Designing an antibody Fv against a Paenibacillaceae GRAM domain-containing protein

The target is a GRAM domain-containing protein from Paenibacillaceae: MELSPSEYVVKERIPANLFRSVEAVGGRLTITNERLLFTPHMINIQTESVEINMADIVGVEKRNTMGLVPNGIKITNRYGSEFKFVVYKRAQLIELINQYRVYGMSPDSNRIY

The starting Fv, numbered sequentially along each chain, is: VH: QVQLVQSGAEVKKPGASVKVSCKAFGYTFTDNVIHWVRQAPGQGLEWVGWINGDKGNTRYAQKFQGRVTMTRDTSISTAYMELSRLRSDDTAVYYCARDTGIKPYRFDSWGQGTMVTVSS VL: DIQMTQSPSSVSASVGDRVTIACQASQYISKRLNWYQQRPGKAPQLLIYAASRLHSGVPSRFSGSGSGTDFTLTINSLQPEDFATYYCQQDKGDPTTFGGGTKLEIK

Predicted starting complex, target first:
Amino acid sequence: MELSPSEYVVKERIPANLFRSVEAVGGRLTITNERLLFTPHMINIQTESVEINMADIVGVEKRNTMGLVPNGIKITNRYGSEFKFVVYKRAQLIELINQYRVYGMSPDSNRIY
Amino acid sequence: QVQLVQSGAEVKKPGASVKVSCKAFGYTFTDNVIHWVRQAPGQGLEWVGWINGDKGNTRYAQKFQGRVTMTRDTSISTAYMELSRLRSDDTAVYYCARDTGIKPYRFDSWGQGTMVTVSS
Amino acid sequence: DIQMTQSPSSVSASVGDRVTIACQASQYISKRLNWYQQRPGKAPQLLIYAASRLHSGVPSRFSGSGSGTDFTLTINSLQPEDFATYYCQQDKGDPTTFGGGTKLEIK
């Protein structure tokens, strides 16, 4: 993946499934100080990478699969679009996303080693 | 077979308002964002703003803030752009364009355009 | 805002020629660059996305390249239907912005 000059990887190669409508797409999620990037295992015309800028995130919340399995998150962007991911260790991920979406436009204040 | 069909050409005087419609076919209107892009005669493309088909929330380019209002009616899969206090330099073709909400600002379908002419 | 500069503003060419159009962003945009084709009297149409990926139905004589700030659209073996205006657009920043356009005219 190509990073901007001020961009650094926070956590990468996170196994994830992205749900849109009734279908799930398996892939990997990467978190940088500037964005979330979901890379499907198979990229084609129907399954492209999804990029969500930290500055565009207005909500991150827990979402249980079928109301029971505590393995999902929902990210809402400023368009009102919802991105539903099934991920491992979702509480950690939510905390990281919330940390960087607050500071996404100020790289110096968002830096974490 | 995605299609966006816009309302017809308008001729307005300075100070008036215009409301352009954009009816969507061939996709689930509420899954997407509708953008408005204008093009003055002989000029390039200028983004005006967007409206979310589901939520109805909007964002406008700064130069249009306070003069543009975007609305939609989900029951007829139609988006609207209203521009008020028209000036001669608002003369342009106004396009609506679809964004799937996954790839922000990628306009994969466009309406045919609506010519708005503002003259005395 | 991210400023997009296209060059040249116009070019005259003949059927069968190879044409290259440049687009430069004022900031790093990775591969977040789209190309649109606008034929006279028609709406723009998506041609290339993500700098180099052809949109559905676009002929293989079109290609895009570049990353970061410098991007190129290439048209090999021009056809009569290729005489149009071409716009680049960045989709990394908010708001989205377009280049000024490149008019490709028949010689």

All structures and binding outcomes here come from computation, not measurement.

Trial 1. The first replacement is heavy-chain R to K at position 106, in CDR-H3, where the arginine has no lasting contact with the target. Predicted binding is essentially unchanged, so the starting design remains the incumbent. The lysine finds no steady partner either, which probably explains the tolerance. Contacts appear elsewhere, including a salt bridge from heavy-chain D31 to target R20, without a net benefit.

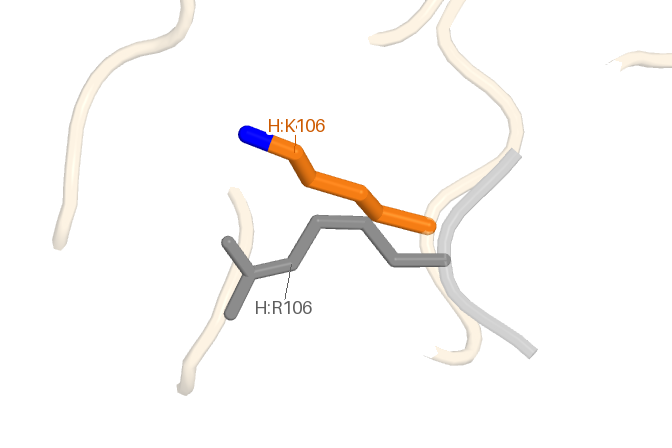
Heavy-chain R to K at position 106, with the old binder laid onto the new pose, the old side chain gray, the new one orange and no target residue (blue in other close-ups) near enough to draw. In every panel, a dashed line is a polar contact in that particular model; some don't hold up in repeat predictions, and the text doesn't count them.

Trial 2. The heavy chain takes D to G at position 31 in CDR-H1, plus D to P at position 99 and I to P at position 102 in CDR-H3. The aspartates graze target R20 and Y79, respectively, and the isoleucine rests against target V50. The set is predicted to impair binding. No reliable pose emerges, though two prolines could plausibly distort CDR-H3.

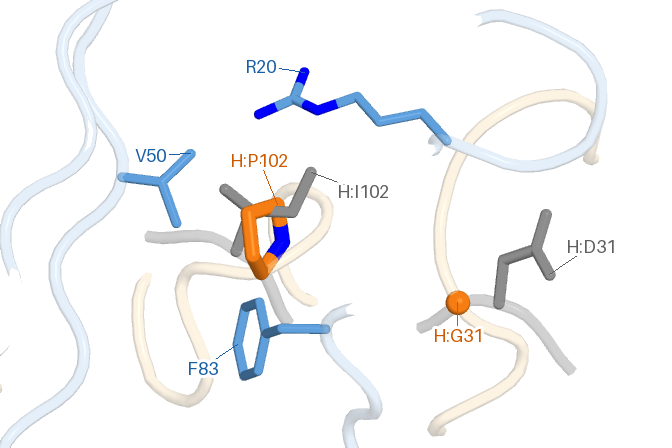
Heavy-chain I to P at position 102 and D to G at position 31, with target R20, V50 and F83.

Trial 3. Heavy-chain W to A at position 50 and I to M at position 102 accompany light-chain K to Q at position 92. The CDR-H2 tryptophan lies against target Y79, the isoleucine meets target V50, and the CDR-L3 lysine has no steady partner. Together they are predicted to impair binding severely. The pose is uncertain. Removing a large aromatic surface beside target Y79 is a likely cost, but that replacement is not tested alone.

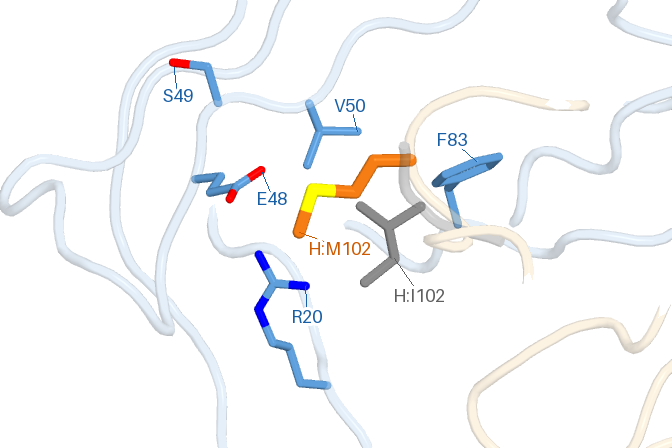
Heavy-chain I to M at position 102, with target R20, E48, S49, V50 and F83.

Trial 4. The light chain gets R to K at position 53 in CDR-L2 and D to E at position 94 in CDR-L3. The arginine has no consistent contact, while the aspartate brushes target R78. The pair is predicted to impair binding. Both charges are preserved and no dependable pose results, so the contacts leave this unexplained.

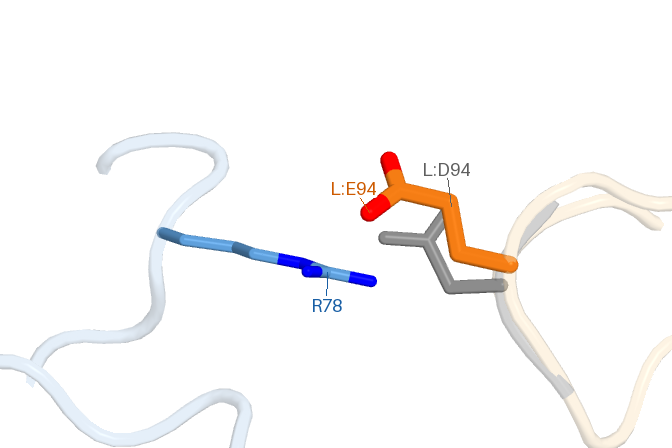
Light-chain D to E at position 94, laid onto the earlier pose beside target R78.

Trial 5. Heavy-chain N to S at position 52 is paired with light-chain Y to I at position 28. The CDR-H2 asparagine hydrogen-bonds to the backbone of target Y79, and the CDR-L1 tyrosine makes no stable contact. The prediction is impaired binding. The new geometry is unclear, but serine may be too short to keep that bond.

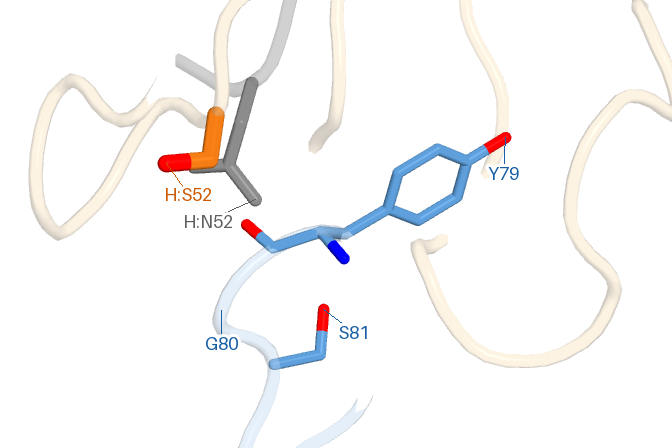
Heavy-chain N to S at position 52, with target Y79, G80 and S81.

Trial 6. CDR-H3 receives heavy-chain D to M at position 99 and T to R at position 100, where the old residues only skim target Y79 and R20, respectively. This is predicted to improve binding greatly, and the variant becomes the incumbent. In a shifted pose, the methionine packs against target Y79, while the arginine sits near the like-charged target R20. Heavy-chain G101 and Y105 gain hydrogen bonds to target S81 and N77, respectively, and heavy-chain I102 reaches target F83, although heavy-chain P104 leaves target Y79. A flexible nonpolar side chain probably suits the tyrosine ring better than a carboxylate, but this trial cannot divide the credit.

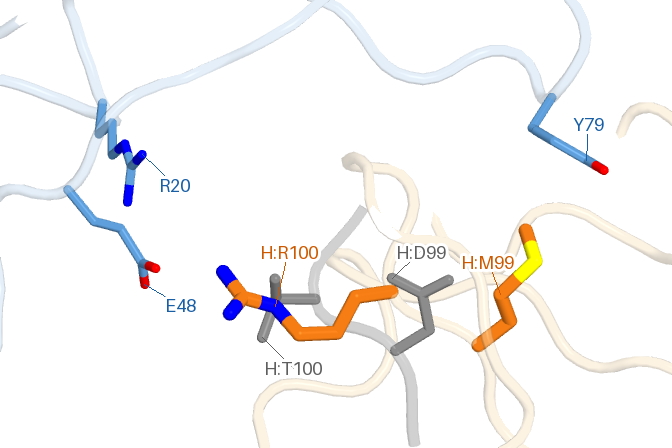
Heavy-chain D to M at position 99 and T to R at position 100, with target R20, E48 and Y79.

Trial 7. The heavy-chain replacements are V to I at position 33, R to F at position 100 and K to H at position 103. The CDR-H1 valine touches target Y79, and the arginine neighbors target R20. The CDR-H3 lysine lies along target E51 and N53, with a salt bridge to the first and a hydrogen bond to the second. The combination is predicted to impair binding sharply. No trustworthy pose is available, but histidine, shorter and mostly neutral, would probably forfeit the salt bridge.

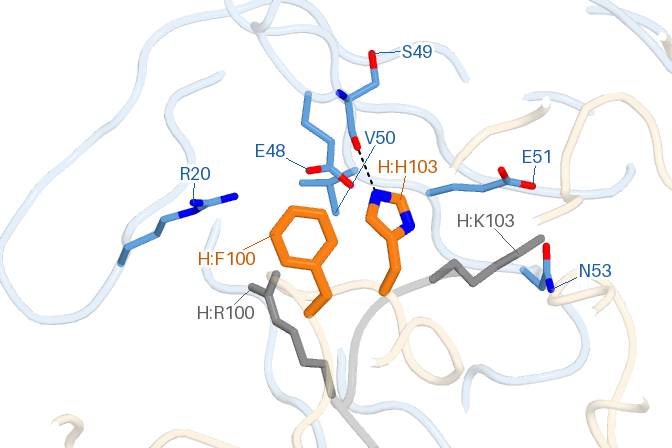
Heavy-chain K to H at position 103 and R to F at position 100, with target R20, E48, E51 and N53.

Trial 8. Light-chain R to K at position 32 comes with D to L at position 91. The CDR-L1 arginine forms a salt bridge with target D56 and lies near target R78, to which the CDR-L3 aspartate hydrogen-bonds through its own backbone. Binding is predicted to be impaired. Leucine keeps the backbone bond, but lysine loses the bridge and only grazes target N53. Heavy-chain Y105 gains a bond to target D56, while heavy-chain K103 and G101 lose polar contacts with target E51, N53 and S81. That disrupted network may account for the decline.

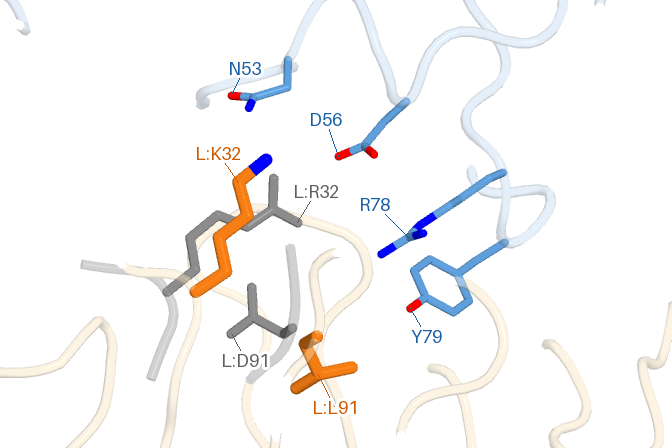
Light-chain R to K at position 32 and D to L at position 91, with target N53, D56, R78 and Y79.

Trial 9. The heavy chain takes R to Y at position 100 and Y to F at position 105. The arginine is near target R20, and the old tyrosine hydrogen-bonds to target N77 while leaning on target Y79. A large impairment of binding is predicted. The pose moves, leaving the new tyrosine just brushing target E48 and the phenylalanine against target D56 and Y79. The bonds to target N77 and S81 and the salt bridge to target E51 disappear. The missing hydroxyl, the missing charge or both could be responsible.

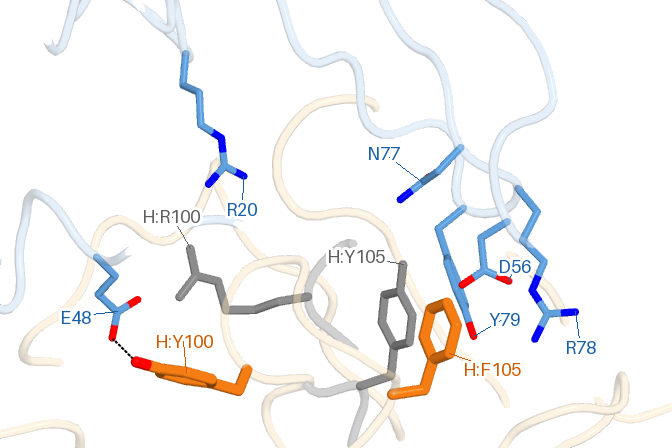
Heavy-chain Y to F at position 105 and R to Y at position 100, with target R20, E48, D56, N77 and Y79.

Trial 10. In CDR-L3, light-chain G to P at position 93 joins D to Y at position 94. The glycine backbone hydrogen-bonds to target R78, which the aspartate touches lightly. These replacements are predicted to impair binding heavily, with no convincing pose. Proline restricts the backbone and may prevent the loop from presenting that bond, though the bulky tyrosine could also contribute.

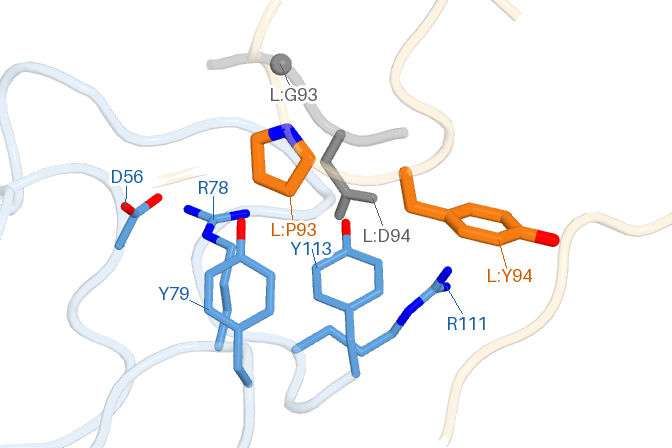
Light-chain G to P at position 93 and D to Y at position 94, with target D56, R78, Y79, R111 and Y113.

Trial 11. Heavy-chain M to E at position 99 changes a side chain that rests on target Y79. It is predicted to impair binding substantially. The pose is unresolved, but since the two residues are similar in length, placing a charge against the aromatic ring is the likely problem.

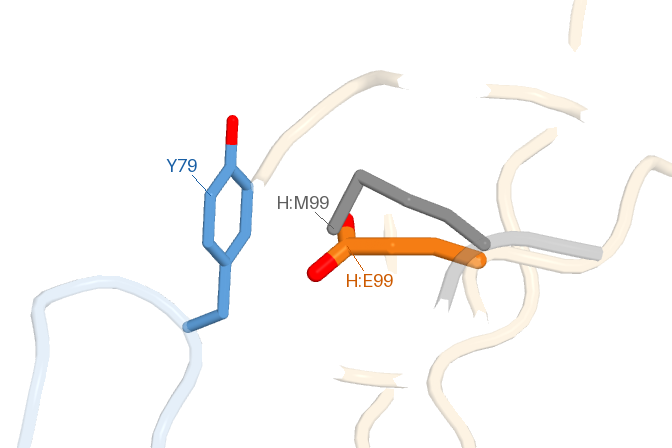
Heavy-chain M to E at position 99, laid onto the earlier pose beside target Y79.

Trial 12. Light-chain R to K at position 32 is tried alone, at the residue that bridges to target D56 near target R78. The prediction is strongly impaired binding, without a reliable pose. Positive charge is apparently insufficient, and arginine's reach and broad hydrogen-bonding group may matter. The milder loss in trial 8 hints that leucine at light-chain position 91 partly compensates there.

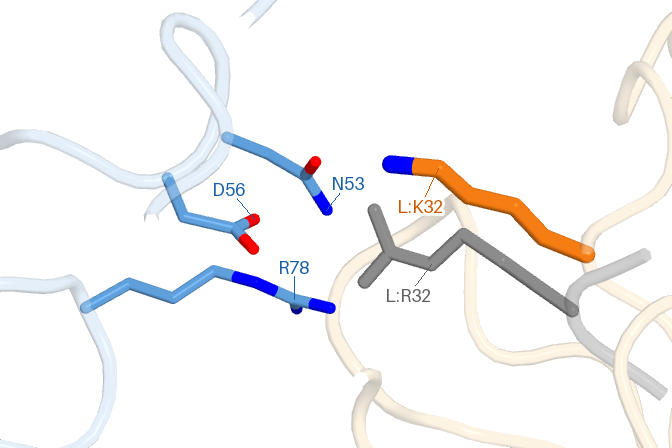
Light-chain R to K at position 32, with target N53, D56 and R78.

Trial 13. Heavy-chain K to Y at position 103 replaces the lysine that packs along target E51 and N53 and makes polar contacts with both. It is predicted to improve binding and is carried into the incumbent. Tyrosine keeps the packing, trading the side-chain bonds for a backbone-to-backbone hydrogen bond with target E51. Heavy-chain R100 gains a salt bridge to target E48, while heavy-chain G101 loses its bond to target S81. Packing and backbone pairing seem to count for more here than charge.

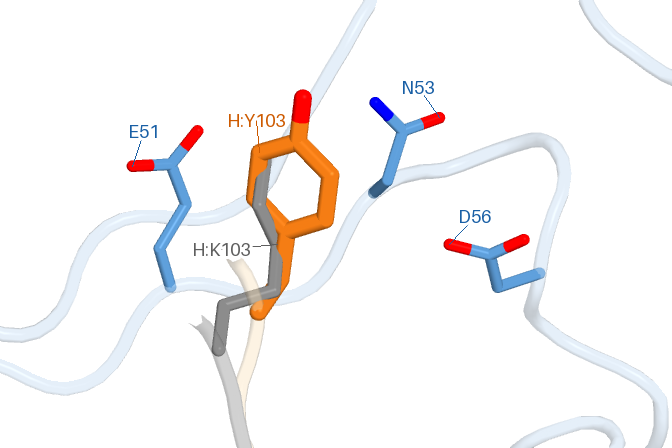
Heavy-chain K to Y at position 103, with target E51, N53 and D56.

Trial 14. Heavy-chain M to D at position 99 restores the starting residue where methionine meets target Y79. This is predicted to impair binding greatly. Aspartate still touches that tyrosine and even hydrogen-bonds to it, but the pose shifts. CDR-H1 and CDR-H2 gain bonds, while heavy-chain Y105 loses target N77 and Y79, and light-chain G93 loses its bond to target R78. With trial 11, this suggests that methionine supports the surrounding interface in a way acidic residues cannot.

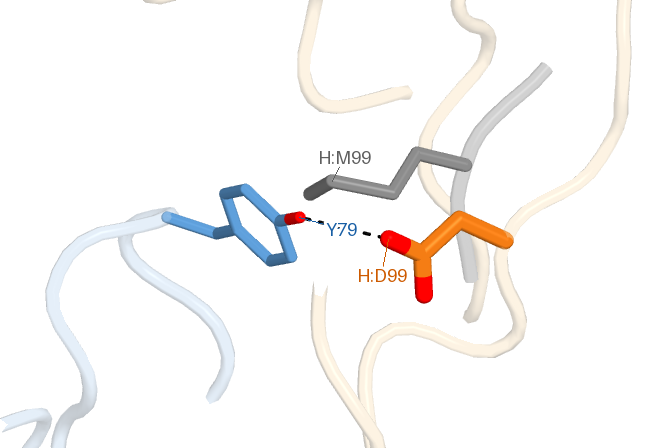
Heavy-chain M to D at position 99, with target Y79.

Trial 15. Heavy-chain Y to T at position 103 alters the residue that covers target E51 and N53 and pairs with the former's backbone. Binding is predicted to be severely impaired. Threonine retains the pairing and adds hydrogen bonds to the target backbone, but no longer packs against target E51. Extra polar bonds apparently cannot replace the surface that lysine and tyrosine both supply.

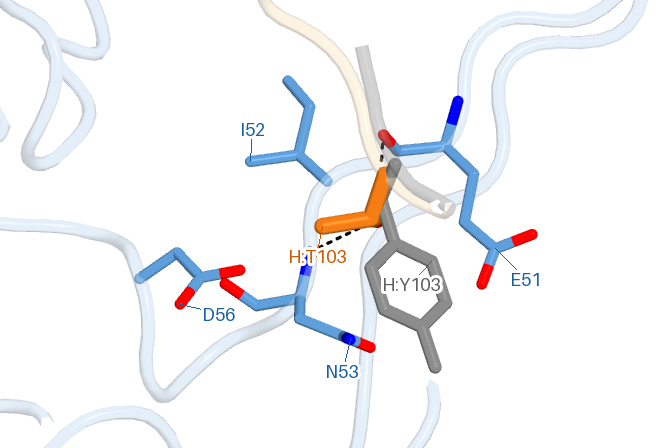
Heavy-chain Y to T at position 103, with target E51, I52, N53 and D56.

Trial 16. Heavy-chain N to D at position 52 changes the side chain bonded to the backbone of target Y79. A major impairment of binding is predicted, and the pose is uncertain. Asparagine can donate a hydrogen bond to a backbone carbonyl, whereas the similarly shaped aspartate cannot, which offers a plausible reason.

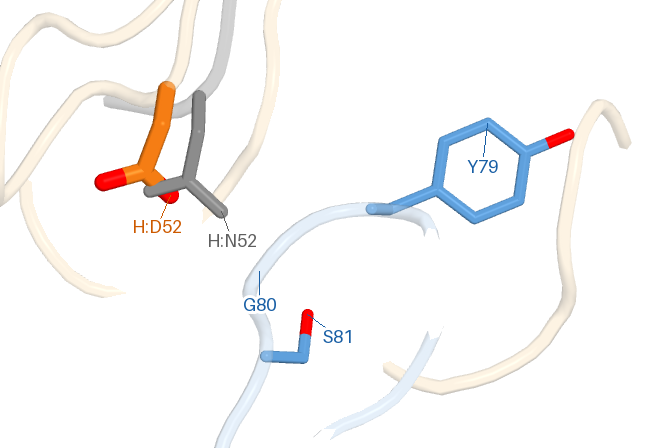
Heavy-chain N to D at position 52, laid onto the earlier pose beside target Y79, G80 and S81.

Trial 17. CDR-L3 receives light-chain D to T at position 91, G to D at position 93 and T to S at position 96. The first two old residues bond to target R78 through their backbones, and the third has no steady contact. The trio is predicted to improve binding and gives a new incumbent. Light-chain T91 and D93 only graze target Y79 and R78, respectively, and the serine has no regular partner. Light-chain R32 gains a hydrogen bond to target N53, and heavy-chain Y105 switches its bond from target N77 to D56. The benefit may be indirect and cannot be assigned to one replacement.

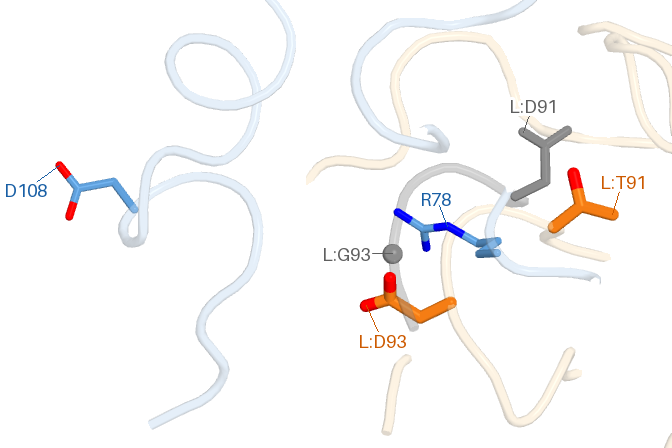
Light-chain D to T at position 91 and G to D at position 93, with target R78 and D108.

The best design overall combines the replacements from trials 6, 13 and 17. Its interface is modelled with confidence, and its predicted binding is greatly improved over the start.

Its sequence is: VH: QVQLVQSGAEVKKPGASVKVSCKAFGYTFTDNVIHWVRQAPGQGLEWVGWINGDKGNTRYAQKFQGRVTMTRDTSISTAYMELSRLRSDDTAVYYCARMRGIYPYRFDSWGQGTMVTVSS VL: DIQMTQSPSSVSASVGDRVTIACQASQYISKRLNWYQQRPGKAPQLLIYAASRLHSGVPSRFSGSGSGTDFTLTINSLQPEDFATYYCQQTKDDPSTFGGGTKLEIK

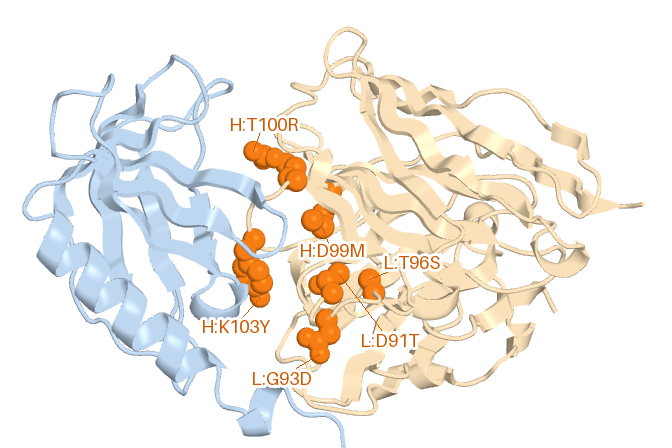
The whole final complex, with the target pale blue, the binder pale orange and side chains that differ from the start as orange spheres.

The predictions favor a binder that surrounds target Y79 with nonpolar and aromatic side chains, here heavy-chain V33, W50, M99 and Y105, while the neutral amide of heavy-chain N52 bonds to its backbone. Heavy-chain I102 supplies hydrophobic packing against target V50 and F83. Heavy-chain position 103 needs enough surface to cover target E51 and N53, with tyrosine the best of those tried.

Around that core, the favored design pairs basic residues with target acids: light-chain R32 with D56, heavy-chain R100 with E48 and heavy-chain K55 with E82. The CDR-L3 backbone holds target R78, in the final design through light-chain K92.

The clearest things to avoid are acidic residues at heavy-chain positions 52 and 99, threonine at heavy-chain position 103 and lysine at light-chain position 32. New prolines in CDR-H3 or CDR-L3, and removal of the heavy-chain W50 ring or Y105 hydroxyl, also look unfavorable, though that evidence comes only from combined replacements.